Substitutions in a 63-residue minibinder against the exosporium leader peptide

The target was the exosporium leader peptide, possibly one domain of it, with the sequence: MGTFIDGRTSQNASTANSIAIPITVLNTPQLFGQIGLITLGITGTPRVLLKGTLSVQLPLTLVGITITIVRGTLPTDPIVYSATSTFSLSLLAPQVITFSADDFNPPITSQLVYTAFVSSNALGTIRVGPESFDGILVGD
The binder was a minibinder, and its starting sequence was: NQSMYDNPKFRKEFKEMYRKFKRDFREKVEELGLTSEKEKKKLYFEMMKDFLKEMEEFVKKFQ

Co-folded model of the target and the binder:
Amino acid sequence: MGTFIDGRTSQNASTANSIAIPITVLNTPQLFGQIGLITLGITGTPRVLLKGTLSVQLPLTLVGITITIVRGTLPTDPIVYSATSTFSLSLLAPQVITFSADDFNPPITSQLVYTAFVSSNALGTIRVGPESFDGILVGD
Amino acid sequence: NQSMYDNPKFRKEFKEMYRKFKRDFREKVEELGLTSEKEKKKLYFEMMKDFLKEMEEFVKKFQ
């Protein structure tokens, strides 16, 4: 049976168009979420369940958006999730990306830090919300 | 670099710029009587070229 150990949220926006943050450097990771899960009381095999939402307004017809989650703080830290999606421009609504990832049996330290990054292959991609990044640490 | 995107002034002013861009686009669509998505996207791309230049100048103010 899985035992809840800790849960953390990093929420920047709950609704569409409630923020506007440009992605200003091509193909370069921009941090949009970071959480620290406290490991006190963990027993058994640790597992981290990660999820989030990122929403972007596109500047062009076809844009590639890459979401990367690392265990750590830097883009060069161990990658636990990486995905690139290609989107077509919609004038009716921004593109909403929901994602989930797992980190099975991570090395146990006093705190497990996860950081979410986004990059775009098109200048003028704008993060507009909703936008969140969350994690749950479970032991066996 | 990351601190620029967390700056409250940067966030507020850029949001106002982007809201103005969206409003101007909608007003131009109505003024020109555009009804097809293809025509609207063509206008959007033309206006976005100008907006990207404005954005570049805006970002320089915070660097």
């Amino acid at each position: 049976m899985g035992t809840f150990i800790d849960g953390r949220t990093s929420q920047n926006a709950s609704t569409a168009n409630s923020i506007a943050i440009p992605i200003t450097v091509l193909n370069t990771p921009q941090l949009f979420g970071q959480i620290g899960l406290i490991t006190l009381g963990i027993t058994g095999t640790p597992r981290v369940l990660l999820k989030g939402t990122l929403s972007v307004q596109l500047p062009l017809t076809l844009v590639g958006i890459t979401i990367t989650i690392v265990r750590g703080t830097l883009p060069t830290d161990p990658i636990v999730y990486s995905a690139t999606s290609t989107f077509s421009l919609s004038l009716l609504a921004p593109q909403v990306i929901t994602f989930s990832a797992d980190d099975f049996n991570p090395p146990i330290t006093s705190q497990l830090v996860y950081t979410a990054f986004v990059s775009s292959n098109a200048l003028g991609t704008i993060r507009v919300g909703p936008e969140s990044f969350d994690g749950i640490l479970v032991g066996d | 670099n990351q601190s620029m995107y967390d700056n409250p002034k940067f966030r507020k002013e850029f949001k106002e710029m982007y809201r103005k861009f969206k409003r101007d686009f909608r007003e131009k669509v109505e003024e020109l009587g555009l009804t097809s998505e293809k025509e609207k996207k063509k206008l959007y791309f033309e206006m976005m070229k100008d907006f990207l230049k404005e954005m570049e100048e805006f970002v320089k103010k915070f660097q």
Every structure and every verdict below was computed; no binding was measured, so the outcomes are predictions.

The first mutant carried p.Tyr5Asp/p.Lys22Tyr/p.Leu52Phe. Together these substitutions seemed to diminish predicted affinity, and by a large margin, so the starting design was kept. In it, Tyr5 on the first helix packed against target residues Ile21, Thr24 and Gln30 and hydrogen-bonded to Thr24. Leu52 on the third helix lay against Leu123, while Lys22 only grazed Asn17. The mutant gave no reliable complex from which new contacts could be read. A charged Asp in place of an aromatic ring beside Ile21 may have contributed, but the three changes cannot be separated.

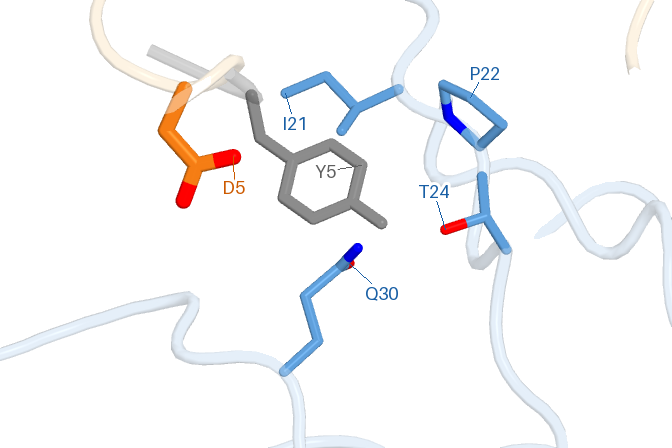
Close-up of p.Tyr5Asp, laid onto the earlier design's pose, with target residues Ile21, Pro22, Thr24 and Gln30; the old side chain is gray, the new one orange and the target blue. Here and below, any dashes link polar atoms that lie close in one sampled model; the discussion ignores those that don't recur across predictions.

The next mutant, again built on the starting design, was p.Phe14Tyr. Predicted effect on affinity: strongly detrimental, and the substitution was dropped. Phe14, on the second helix, packed against Ala20, Pro22 and Ile126 of the target, an apolar patch. Tyr keeps the ring but adds a hydroxyl group, which was probably unwelcome among such neighbours. The model did not settle on a dependable placement, so this remains an inference.

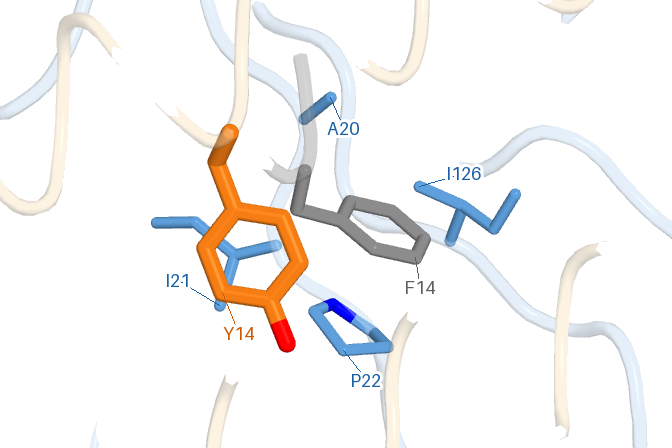
Close-up of p.Phe14Tyr with target residues Ala20, Ile21, Pro22 and Ile126.

The triple mutant p.Lys41Val/p.Tyr44Ile/p.Phe45Gln behaved as a badly compromised binder in the predictions, and the starting design stood. All three positions lie on the third helix. Lys41 had hydrogen-bonded to the backbone of Leu89 and packed on Leu89 and Leu91. Tyr44 had hydrogen-bonded to the backbone of Leu58 and packed on Pro59, Leu89 and Leu91, and Phe45 had covered Leu60, Thr61 and Leu89. Their replacements made only glancing contact, Val41 with Leu91, Ile44 with Leu92 and Gln45 with Leu60. The loss of two hydrogen bonds and much apolar packing plausibly explains the result, though not which substitution mattered most.

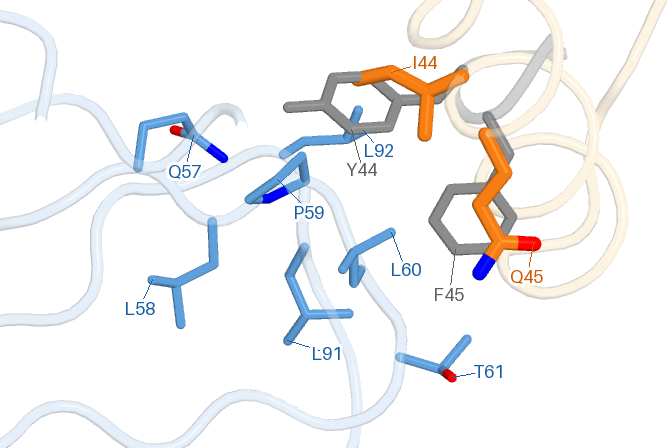
Close-up of p.Tyr44Ile and p.Phe45Gln with target residues Gln57, Leu58, Pro59, Leu60, Thr61, Leu91 and Leu92.

With p.Arg11Gln/p.Arg19Lys/p.Phe45Ile, the binder was predicted to grip the target about as well as before, and the starting design was retained. Arg11 had packed on Ile21 with its positive charge close to that of the target's Arg127. Gln11 kept the packing and removed the like charge. Residue 19 had little contact before and none that was steady after. Ile45 held on to Leu60 and Leu89 but gave up Thr61. An aliphatic side chain thus appeared tolerable at position 45, although small opposing effects among the three could have cancelled.

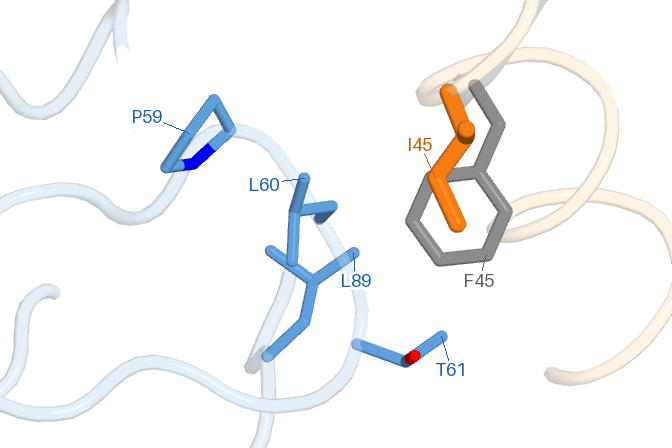
Close-up of p.Phe45Ile with target residues Pro59, Leu60, Thr61 and Leu89.

The substitution p.Met55Ile left the predicted hold of the binder on the target tighter than in the starting design, and it was carried forward. Met55, near the end of the third helix, had packed on Pro22. Ile55 touched Pro22, Thr24 and Gly124 only lightly. The contacts therefore do not explain the gain.

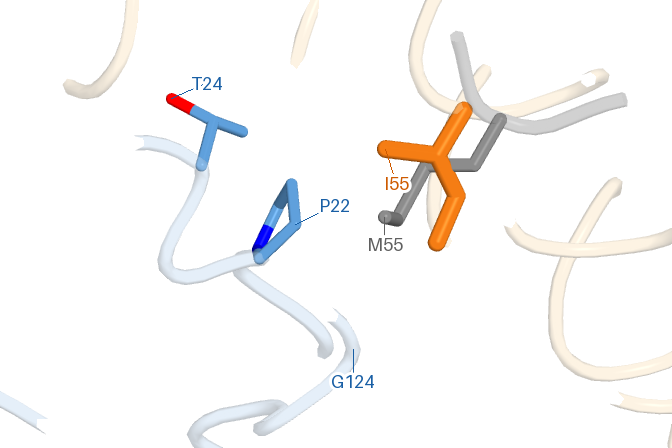
Close-up of p.Met55Ile with target residues Pro22, Thr24 and Gly124.

On that background came p.Phe45Leu. Versus the best design so far, it was predicted to be stronger, and Leu45 was kept alongside Ile55. Leu45 still packed on Leu60 and Leu89 but no longer on Thr61, and Leu52 loosened its contact with Leu123. The contact list shrank, so it does not account for the improvement. A compact aliphatic side chain may simply suit the leucines here better than a bulky ring.

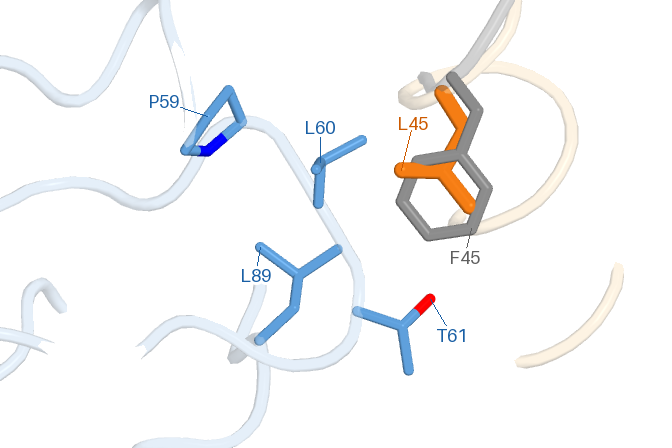
Close-up of p.Phe45Leu with target residues Pro59, Leu60, Thr61 and Leu89.

The mutant p.Tyr44Asp seemed to diminish predicted affinity severely, and it was not adopted. In the best design so far, Tyr44 hydrogen-bonded to Gln57 and to the backbone of Leu58, and packed on Pro59, Leu89 and Leu91. Asp44 kept none of this and packed only on Leu60. Lys41 gained a contact with Leu60 and Leu52 one with Leu123, but Gln2 lost both its hydrogen bond to the backbone of Leu31 and its packing there, and Phe14 lost Ile21. A small, charged side chain was probably a poor substitute for an aromatic one amid leucines and a proline.

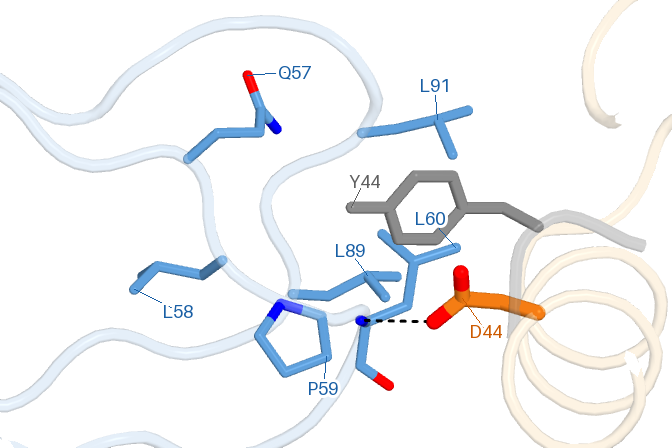
Close-up of p.Tyr44Asp with target residues Gln57, Leu58, Pro59, Leu60, Leu89 and Leu91.

For p.Leu52Phe, now tested alone, the predicted effect on affinity was detrimental, and Leu52 stayed. Leu52 had only brushed Leu123 and Gly124, whereas Phe52 packed firmly on both, and Ile55 gained Pro22. Elsewhere, however, Tyr44 lost Pro59 and Leu91, and Val59 of the binder lost Thr24. The larger ring may have been accommodated at the expense of these neighbours.

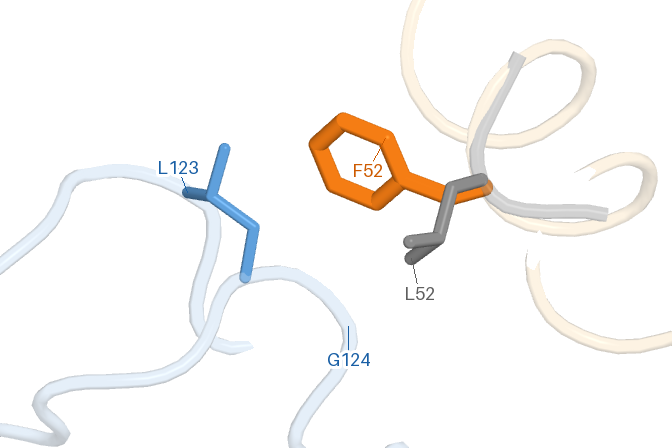
Close-up of p.Leu52Phe with target residues Leu123 and Gly124.

The variant p.Tyr5Val/p.Tyr18Trp/p.Arg26Leu behaved as an improved binder in the predictions, and all three substitutions were carried forward. Val5 kept only Gln30, giving up Ile21 and the hydrogen bond to Thr24. On the second helix, Trp18 retained Ala20, Gln57 and Ile126 and exchanged Val128 for Leu92. Leu26 also packed on Leu92, where Arg26 had made no steady contact. Phe14 lost Ile21 and Val59 lost Thr24. New apolar cover over Leu92 is a likely source of the gain, but the substitutions were not tested apart.

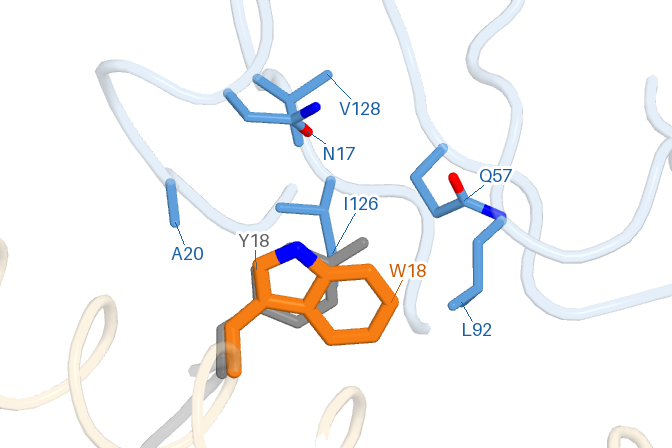
Close-up of p.Tyr18Trp with target residues Asn17, Ala20, Gln57, Leu92, Ile126 and Val128.

With p.Leu52Val, the binder was predicted to grip the target about the same, and Leu52 was retained. Val52 packed on Leu123, which Leu52 had only brushed, and Val59 regained Thr24. Both side chains are apolar and modest in size, which may be why the exchange mattered so little.

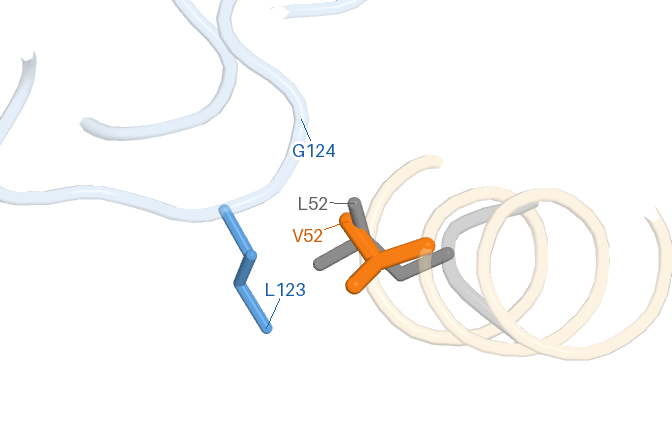
Close-up of p.Leu52Val with target residues Leu123 and Gly124.

The substitution p.Glu37Asp left the predicted hold on the target as it was, and Glu37 stayed in the best design so far. Both side chains are acidic, and both merely grazed Leu91 from the third helix. Tyr44 did lose its packing on Leu91, without a visible penalty in the prediction.

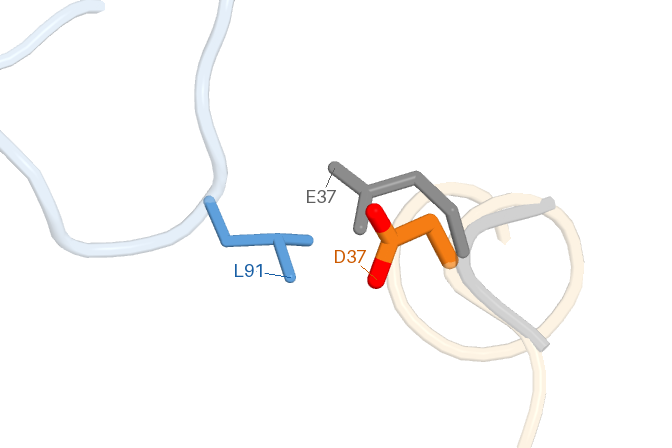
Close-up of p.Glu37Asp with target residue Leu91.

The mutant p.Lys15Pro/p.Lys22Arg/p.Tyr44Met, versus the best design so far, was predicted to be much weaker, and none of its changes was kept. Lys15 had hydrogen-bonded to the backbone of Ser18 and packed on Ala20; Pro15 kept only the packing. Arg22 held Leu92 and added Asn17. Met44 kept Leu91 and Leu92 but lost Pro59, Leu89 and the hydrogen bonds to Gln57 and the backbone of Leu58. Val5 gained Ile21, and Trp18 gained Val128 and a hydrogen bond to Asn17, evidently without compensating. Proline is also a poor fit within a helix, so positions 15 and 44 are both suspects.

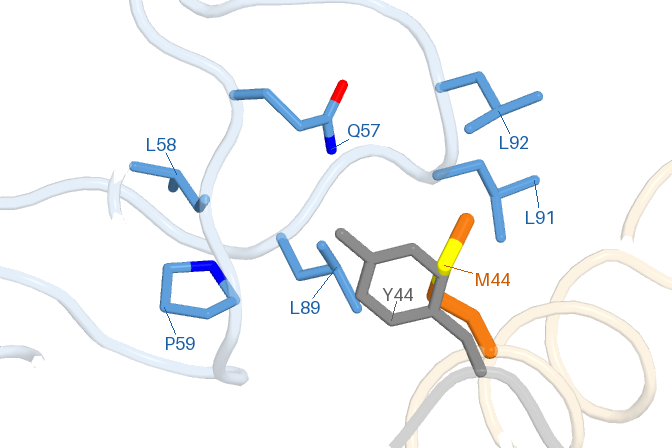
Close-up of p.Tyr44Met with target residues Gln57, Leu58, Pro59, Leu89, Leu91 and Leu92.

The combination p.Phe14Tyr/p.Lys41Asn/p.Met48Phe seemed to diminish predicted affinity greatly, and it was set aside. Phe14 had packed on Ala20, Pro22 and Ile126, Lys41 on Leu89, and Met48 on Pro59. No trustworthy pose replaced these contacts. The hydroxyl group of Tyr14 may again have been at fault, as p.Phe14Tyr alone had fared similarly, but the shares of the other two remain unknown.

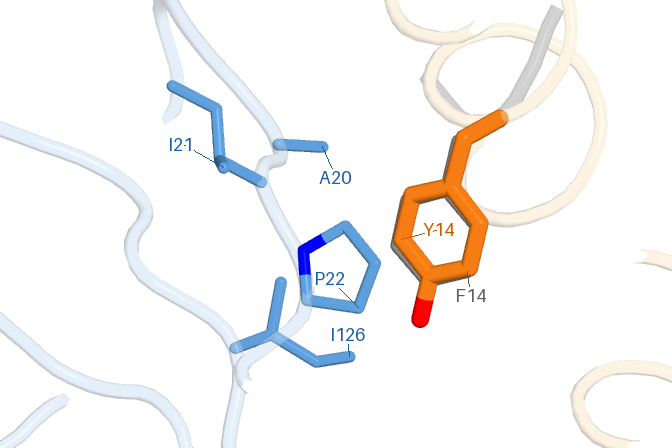
Close-up of p.Phe14Tyr with target residues Ala20, Ile21, Pro22 and Ile126.

For p.Trp18Arg, the predicted effect on affinity was strongly detrimental, and Trp18 was kept. Trp18 had packed on Ala20, Gln57, Leu92 and Ile126. Arg brings a positive charge to a largely apolar surface, a probable reason for the failure, although the model offered no firm pose to confirm it.

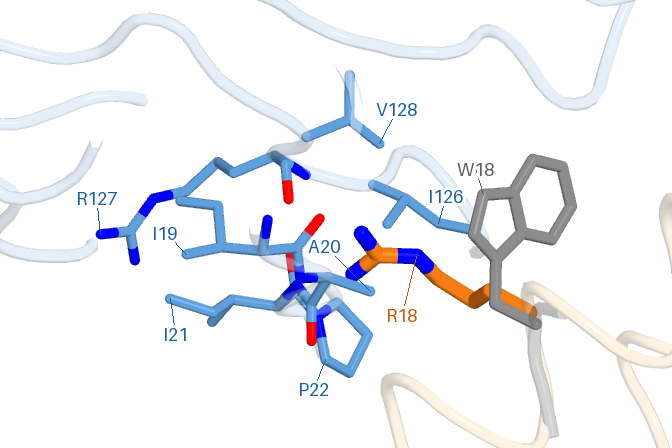
Close-up of p.Trp18Arg, laid onto the earlier design's pose, with target residues Ile19, Ala20, Ile21, Pro22, Ile126, Arg127 and Val128.

The variant p.Tyr44His behaved as a compromised binder in the predictions, though less drastically than p.Tyr44Asp, and it was not carried forward. His44 packed only on Leu92, losing Pro59, Leu89, Leu91 and both hydrogen bonds of Tyr44. Lys22 and Leu26 also let go of Leu92, and Lys40 of Leu91. His is aromatic but smaller and more polar than Tyr, and it probably could not cover the same surface.

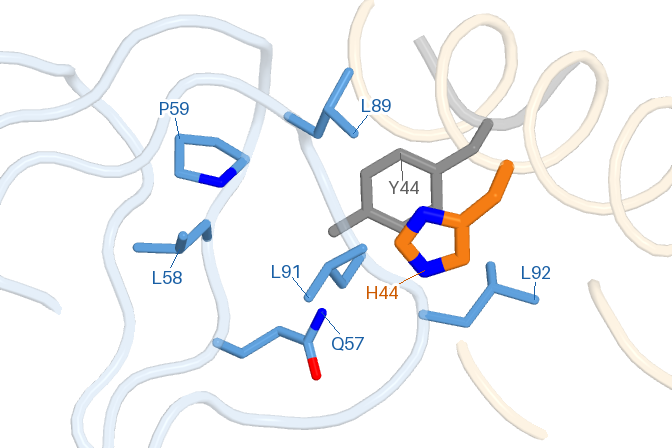
Close-up of p.Tyr44His with target residues Gln57, Leu58, Pro59, Leu89, Leu91 and Leu92.

With p.Phe14Leu/p.Leu26Thr/p.Leu52Gln, the binder was predicted to grip the target far worse, and the best design so far was unchanged. Phe14 had covered Ala20, Pro22 and Ile126, Leu26 had packed on Leu92, and Leu52 had brushed Leu123 and Gly124. No dependable pose emerged. All three changes reduced apolar bulk or added polarity, which fits the outcome without assigning it to one of them.

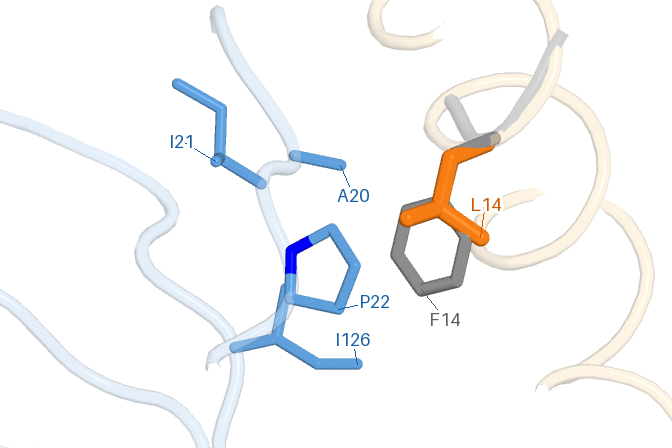
Close-up of p.Phe14Leu, laid onto the earlier design's pose, with target residues Ala20, Ile21, Pro22 and Ile126.

The substitution p.Lys40Tyr left the predicted hold of the binder on the target looser, and Lys40 was retained. Lys40 had packed on Leu91, which Tyr40 only skimmed. Val59 gained Thr24, but Lys22, Phe25 and Leu26 all lost Leu92. The bulkier ring thus brought no better contact of its own, and the loss of cover over Leu92 may explain the decline.

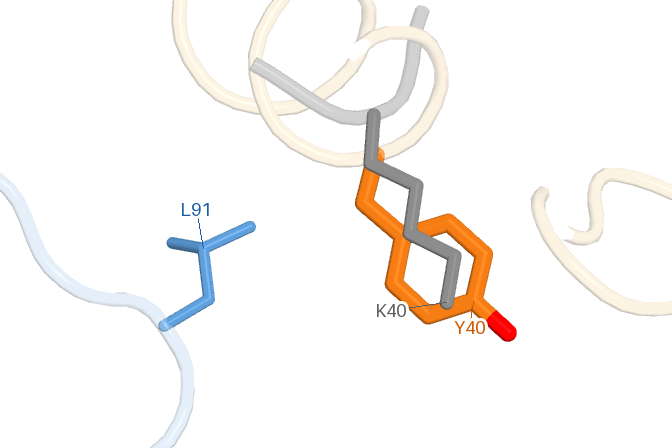
Close-up of p.Lys40Tyr with target residue Leu91.

The overall best design therefore carried p.Tyr5Val/p.Tyr18Trp/p.Arg26Leu/p.Phe45Leu/p.Met55Ile, and it was predicted to be far better than the starting design: NQSMVDNPKFRKEFKEMWRKFKRDFLEKVEELGLTSEKEKKKLYLEMMKDFLKEIEEFVKKFQ

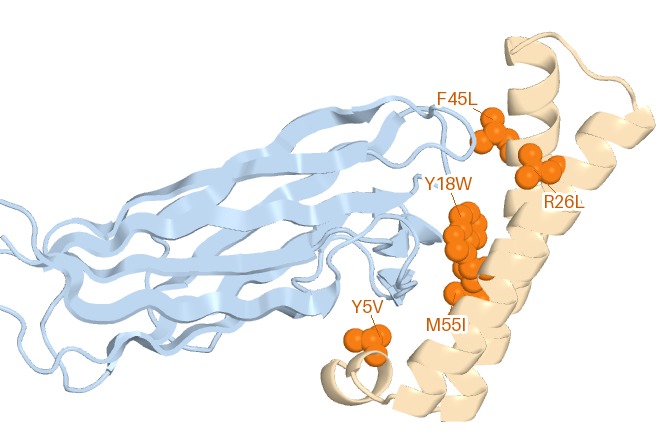
The whole final complex, with the target in pale blue, the binder in pale orange and the side chains that differ from the start as orange spheres.

Taken together, the predictions favored a binder that covers this target's apolar surface with well-matched side chains. Position 14 appeared to need Phe against Ala20, Pro22 and Ile126: Tyr alone was heavily penalized, and Leu failed in company. Position 18 favored a large aromatic residue, with Trp part of an improved combination and Arg strongly disfavored. Position 44 called for Tyr, which joined broad packing to hydrogen bonds with Gln57 and the backbone of Leu58; His and Asp were each worse alone, and Ile and Met occurred only in failed combinations. Position 45 favored Leu over Phe against Leu60 and Leu89, and position 55 favored Ile over Met, for reasons the contacts do not show. At position 52, Leu and Val were equivalent, while Phe was too costly. Leu26 probably helped to cover Leu92, though it was never isolated, and Lys40 was preferred to Tyr. Lys15, with its hydrogen bond to the backbone of Ser18, seems worth keeping, but its replacement was tested only alongside others. What the predictions advised against was charge or added polarity in the apolar patches, and extra bulk at the edges that disturbs contacts already made.